# Designing a minibinder against a PilZ domain protein

The surface covered by the binder was an exposed β-strand edge and the sheet beside it, where hydrophobic side chains were bordered by charged ones. It belonged to a PilZ domain-containing protein from Uliginosibacterium. Nothing was measured in a lab: every structure and every effect described here was computed by a predictive model.

Target sequence: MLDASDKEPDCSMLTQRERERRAALRRRIDWPLLVTRTTGELLACHAVDVSEEGLRLRSAHAFAPGSLLRLRLQIPGQGECILRSRVCYQVLESDSILTGVRFEQVPPQWGDWLRMAQRC

Starting binder, 90 residues: QLPPALTLVFDKDGITLSMYGGNQPLILELPLKKKGSKKSAKEILREFRRQMKEFQEQLQEELQEEFRDFFEDFDDEEMERMIERFLERQ

The binder's first strand paired with target C88, Q90 and L92, while its second and third helices lay against the neighboring surface. Below, target residues are always labeled as such, and all others are the binder's. Each mutant was built from and compared with the reference, meaning the best design so far.

## The first strand and the helices beside it

The first mutant was A5V/E78Y. A5, on the first strand, rested against target P65, and E78, on the third helix, formed a salt bridge with target R56. The pair was predicted to bind much worse. No reliable pose emerged, so the new contacts were unknown. Tyrosine could not supply the negative charge, and valine may have crowded a tight spot, but the two effects could not be separated.

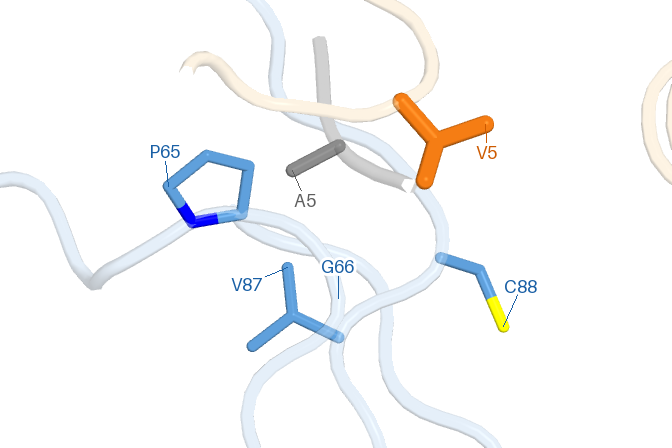
A5V near target P65, G66, V87 and C88, with the old side chain gray, the new one orange and target residues blue. These views use one predicted model apiece and draw its polar contacts as dashes; the discussion ignores those that don't recur across predictions.

F10Y/E78M changed the same bridging glutamate along with F10, which lay on target V91 and made a backbone hydrogen bond to target L92. Predicted affinity fell steeply, and the model could not place the binder with confidence. Both replacements of E78 removed its charge, a plausible shared cause, though the added hydroxyl at position 10 may also have hurt.

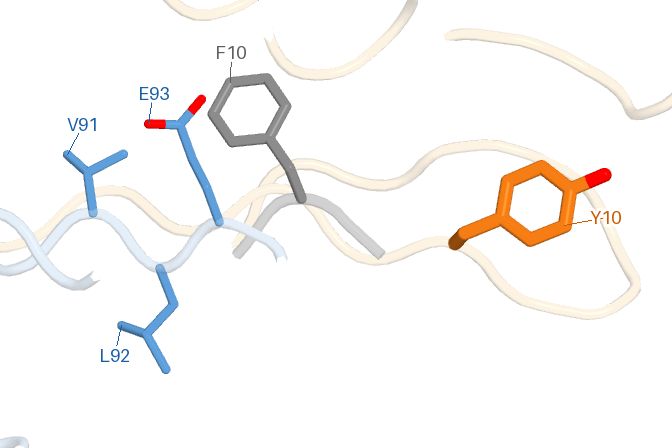
F10Y laid onto the reference pose, beside target V91, L92 and E93.

A5W/R89Y altered the alanine against target P65 and a third-helix arginine that touched target S94. By the model, this mutant was far less likely to bind, and its position was uncertain. Tryptophan may simply have been too large for a space occupied by a methyl group.

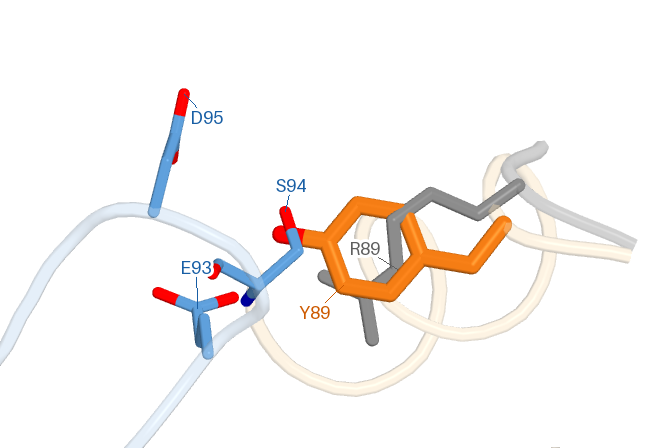
R89Y laid onto the reference pose, near target E93, S94 and D95.

L8F/F10Y modified both strand residues that contacted target V91. L8 also made backbone hydrogen bonds with target Q90 and L92. The combination was predicted to diminish binding sharply and gave no dependable complex. Enlarging two side chains on the same face of a strand could have kept the backbones from pairing.

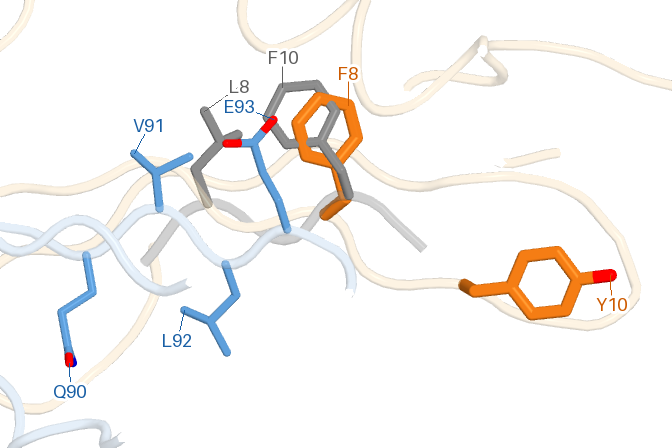
L8F and F10Y laid onto the reference pose, along target Q90 to E93.

In L8Q/F70L, the leucine on target V91 was replaced together with F70, a second-helix residue lying against target Y89. Predicted affinity decreased greatly, leaving no trustworthy pose. Glutamine put a polar amide in a greasy patch and leucine removed an aromatic ring, so either could have weakened the packing.

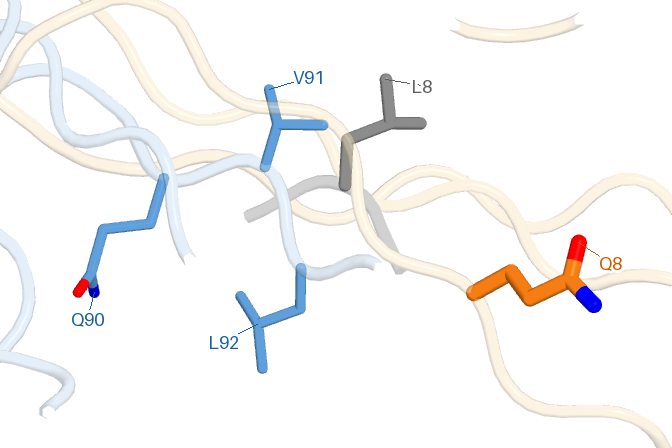
L8Q laid onto the reference pose, beside target Q90, V91 and L92.

L8F/R85Y also changed the leucine at target V91, this time with the third-helix arginine that bridged to target E93. The mutant was predicted to bind far worse, and its docking was unresolved. Losing the charge pair may have compounded the extra bulk on the strand.

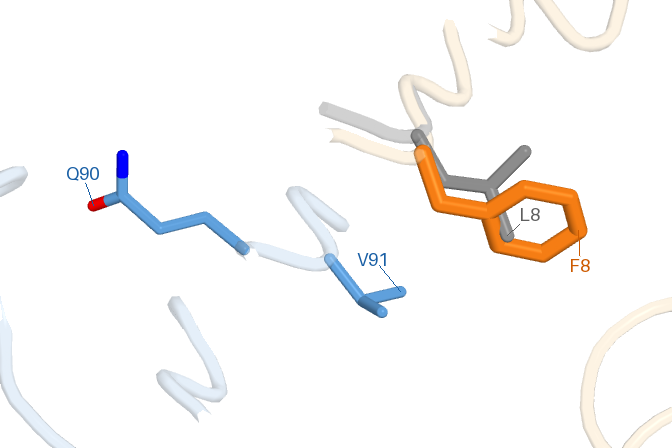
L8F laid onto the reference pose, next to target Q90 and V91.

L8F/F10W put larger rings in place of both strand contacts with target V91. The model rated binding much less likely and settled on no convincing arrangement. As with L8F/F10Y, crowding around a small valine was a reasonable guess.

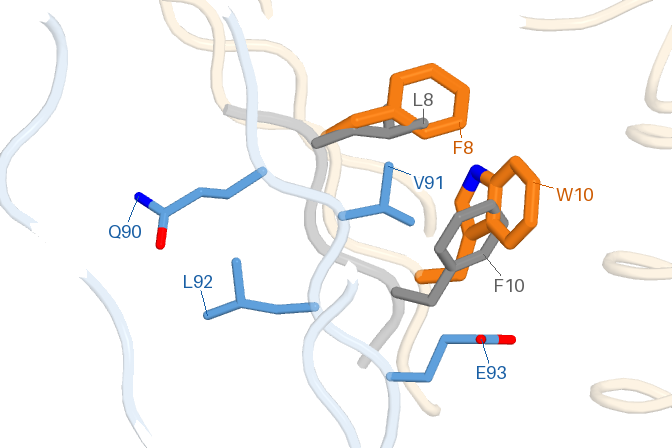
L8F and F10W laid onto the reference pose, along target Q90 to E93.

L8F/R89V combined that change at target V91 with replacement of the arginine touching target S94. A large drop in affinity was predicted, again without a credible pose. Valine is short, uncharged and a poor helix former, so it may have been a bad match for this polar rim.

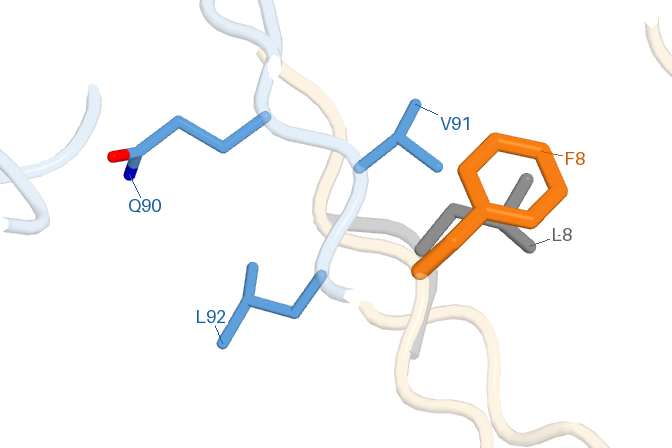
L8F laid onto the reference pose, near target Q90, V91 and L92.

## The loop and helices over the sheet

F74Y/M82I addressed the loop between the second and third helices, where F74 nestled among target Y89, V91 and L98. M82, in the third helix, only grazed target V91 and E93. These mutations were predicted to diminish binding severely, and the binder's placement became unclear. Burying a hydroxyl in that hydrophobic cluster could be costly, as could putting β-branched isoleucine in a helix.

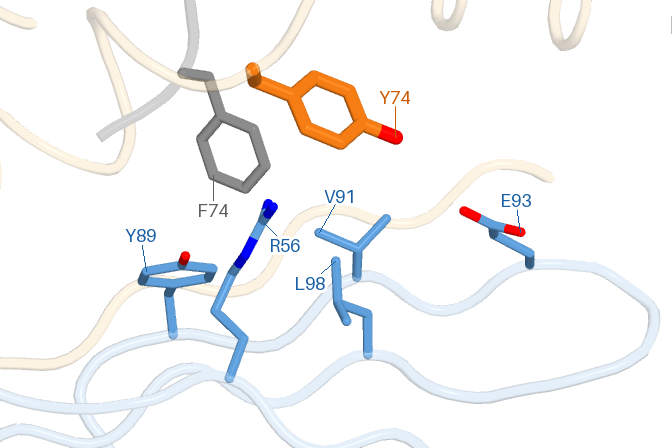
F74Y among target R56, Y89, V91, E93 and L98.

L8F/E66L changed the leucine on target V91 and the second-helix glutamate that formed a salt bridge with target R102. It was predicted to bind worse, though by less than the earlier mutants. F8 kept the backbone hydrogen bonds and the contact with target V91, and A5 gained a contact with target C88. L66 merely brushed that cysteine, and the salt bridge was gone. Phenylalanine could therefore fit at position 8 in the model, suggesting that its partner mutations contributed to the larger losses.

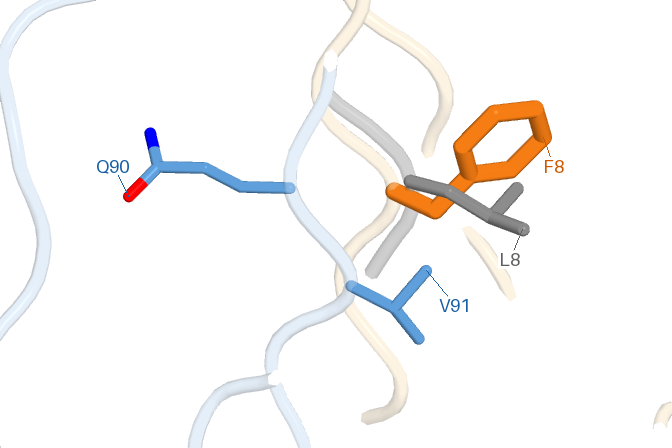
L8F beside target Q90 and V91.

## The strand pairing and its surroundings

L6A/M19Q shortened L6, whose backbone hydrogen-bonded to target C88 and Q90, and replaced M19, a second-strand residue with no consistent target contact. Predicted affinity decreased markedly. A6 kept both backbone bonds, Q19 stayed clear of the target, and L2 and T7 even gained contacts with target G66 and Q90, respectively. The contacts did not explain the loss. Both mutations may have stripped hydrophobic support from the binder's own sheet.

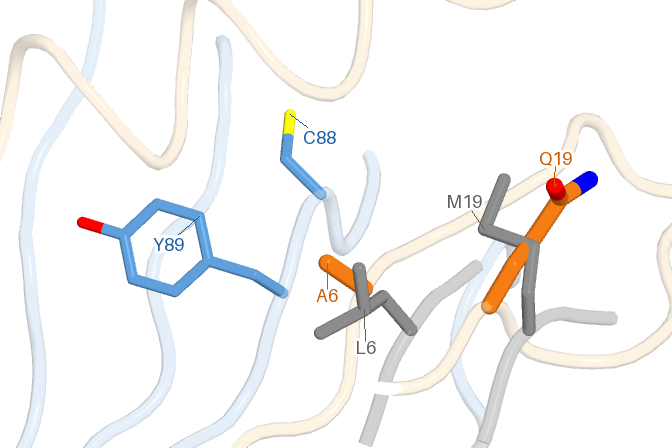
L6A and M19Q, shown with target C88 and Y89.

A5R/F10W enlarged the residues resting on target P65 and V91. This mutant was much less likely to bind, by the model, and had no well-defined pose. Like the earlier replacements at positions 5 and 10, both added bulk, which may have obstructed the strand pairing.

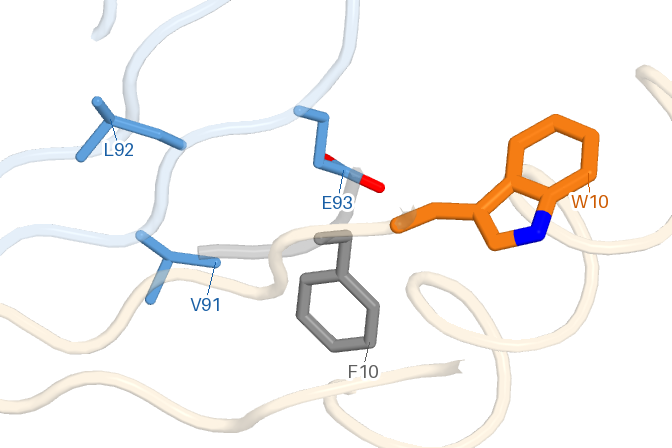
F10W laid onto the reference pose, beside target V91, L92 and E93.

L2I/E61P changed one residue in the N-terminal loop and another in the second helix, neither of which touched the target steadily. The pair was predicted to boost binding and became the reference. I2 now lay against target P65, and F70 gained a contact with target C88, while P61 remained away from the target. The added packing may have helped, or proline, which tends to bend a helix, may have repositioned the residues after it. Neither mutation was tested alone.

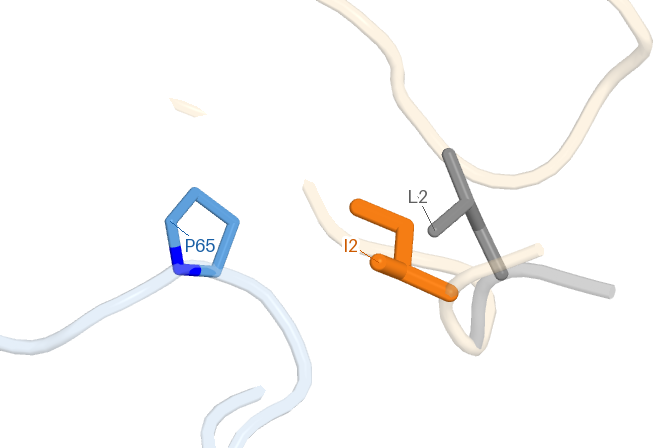
L2I next to target P65.

## The charged rim

D73R/R85Q, built on the L2I/E61P reference, changed two charged residues. D73, on the second helix, formed a salt bridge with target R26 and both hydrogen-bonded to and leaned on target Y89, while R85 paired with target E93. Predicted affinity plunged, and no reliable complex was found. The likely reason was electrostatic, since two salt bridges were removed and a positive charge was introduced near target arginines.

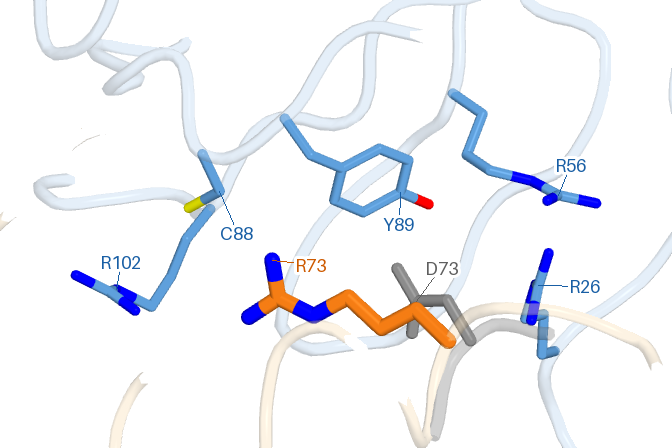
D73R laid onto the reference pose, among target R26, R56, C88, Y89 and R102.

## Around target C88 and Y89

A5S/L6P altered the alanine on target P65 and its neighbor L6, which in this reference touched target Y89 as well as bonding to target C88 and Q90. The mutant was predicted to bind much worse. S5 touched target C88 and hydrogen-bonded to its backbone. P6 kept the contacts with target Y89 and Q90 but lost the bond to target C88, as expected of a residue with no backbone NH.

Elsewhere, Y20 left target P65, F70 left target C88, and the E66 bridge to target R102 broke. I2 gained a contact with target G66, and R85 approached the like-charged target R58. Proline probably disturbed the strand pairing and shifted the binder.

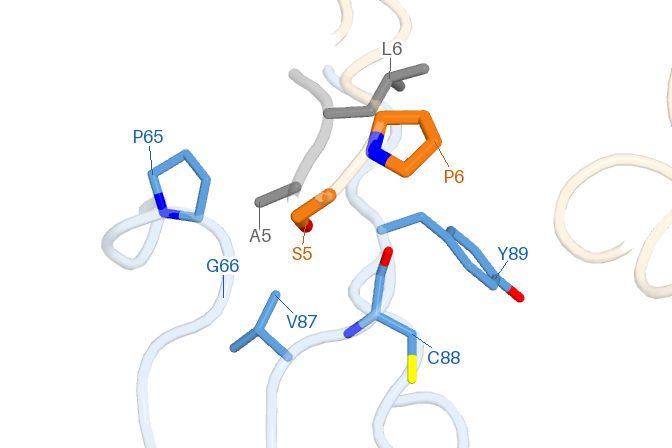
A5S and L6P near target P65, G66, V87, C88 and Y89.

L6I/M82A changed the same strand leucine and the methionine that, in this reference, rested on target V91. Predicted affinity increased, and this mutant became the reference, retaining L2I/E61P. I6 kept both backbone bonds but no longer packed against target Y89, while A82 only skimmed target E93. F70 moved from target C88 to target V91, and F74 lost its contact with target Y89. Isoleucine favors β-strands and alanine favors helices, and the smaller residue 82 may have allowed repacking around target V91. The credit could not be divided.

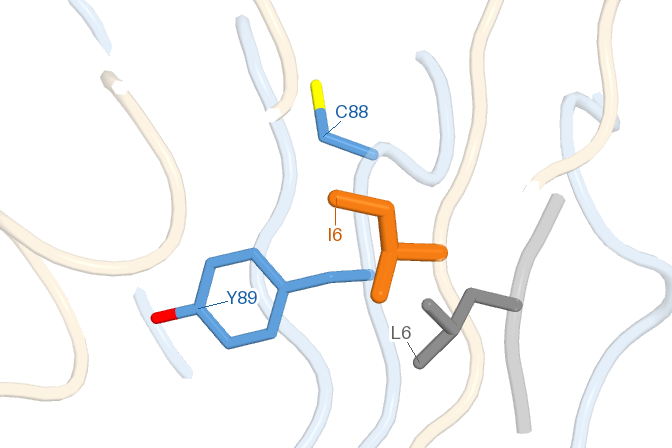
L6I beside target C88 and Y89.

I6A/A82M trimmed the isoleucine whose backbone paired with target C88 and Q90, and restored methionine where alanine had skimmed target E93. It was predicted to bind far worse. A6 retained the backbone bonds, and M82 lightly touched target V91, E93 and L98. F74 regained target Y89, but F70 lost target V91 and R85 came close to target R58. Since methionine had been present in earlier references, and both A6 mutants suffered large predicted losses, the missing side chain at position 6 was the likelier culprit.

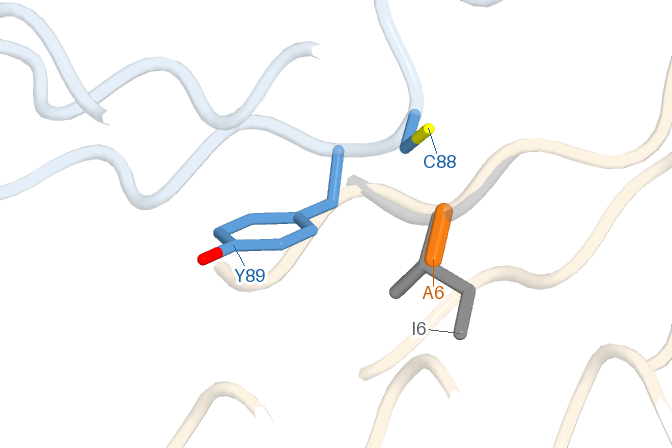
I6A beside target C88 and Y89.

## What this target wants from a binder

The best design overall carried L2I/L6I/E61P/M82A. It was predicted to bind far better than the start, with a confidently modeled interface.

Final binder: QIPPAITLVFDKDGITLSMYGGNQPLILELPLKKKGSKKSAKEILREFRRQMKEFQEQLQPELQEEFRDFFEDFDDEEMERAIERFLERQ

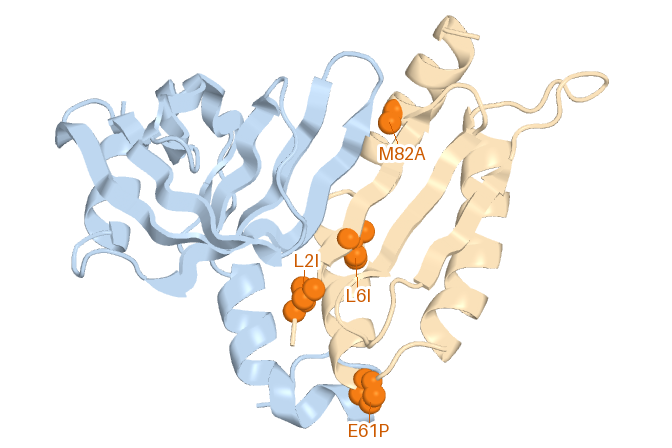
The final complex, with the target pale blue, the binder pale orange and side chains that differ from the start as orange spheres.

The predictions favored a strand whose positions 6, 8 and 10 paired with the backbone of target C88, Q90 and L92. The preferred design had a small alanine at 5 against target P65, a β-branched hydrophobic residue at 6, and leucine and phenylalanine at 8 and 10 on target V91. F70 and F74 together covered target Y89, V91 and L98, with a small residue nearby at 82.

Around that core, the predictions favored complementary charges. Acidic E66, D73 and E78 met target R102, R26 and R56, respectively, while basic R85 and R89 met target E93 and D95.

Mutants fared worse in the model when they added bulk at 5, 8 or 10, put alanine or proline at 6, added polar groups to the hydrophobic patch, or removed or reversed rim charges. Because the mutations always came in pairs, these patterns were better supported than any verdict on a single residue.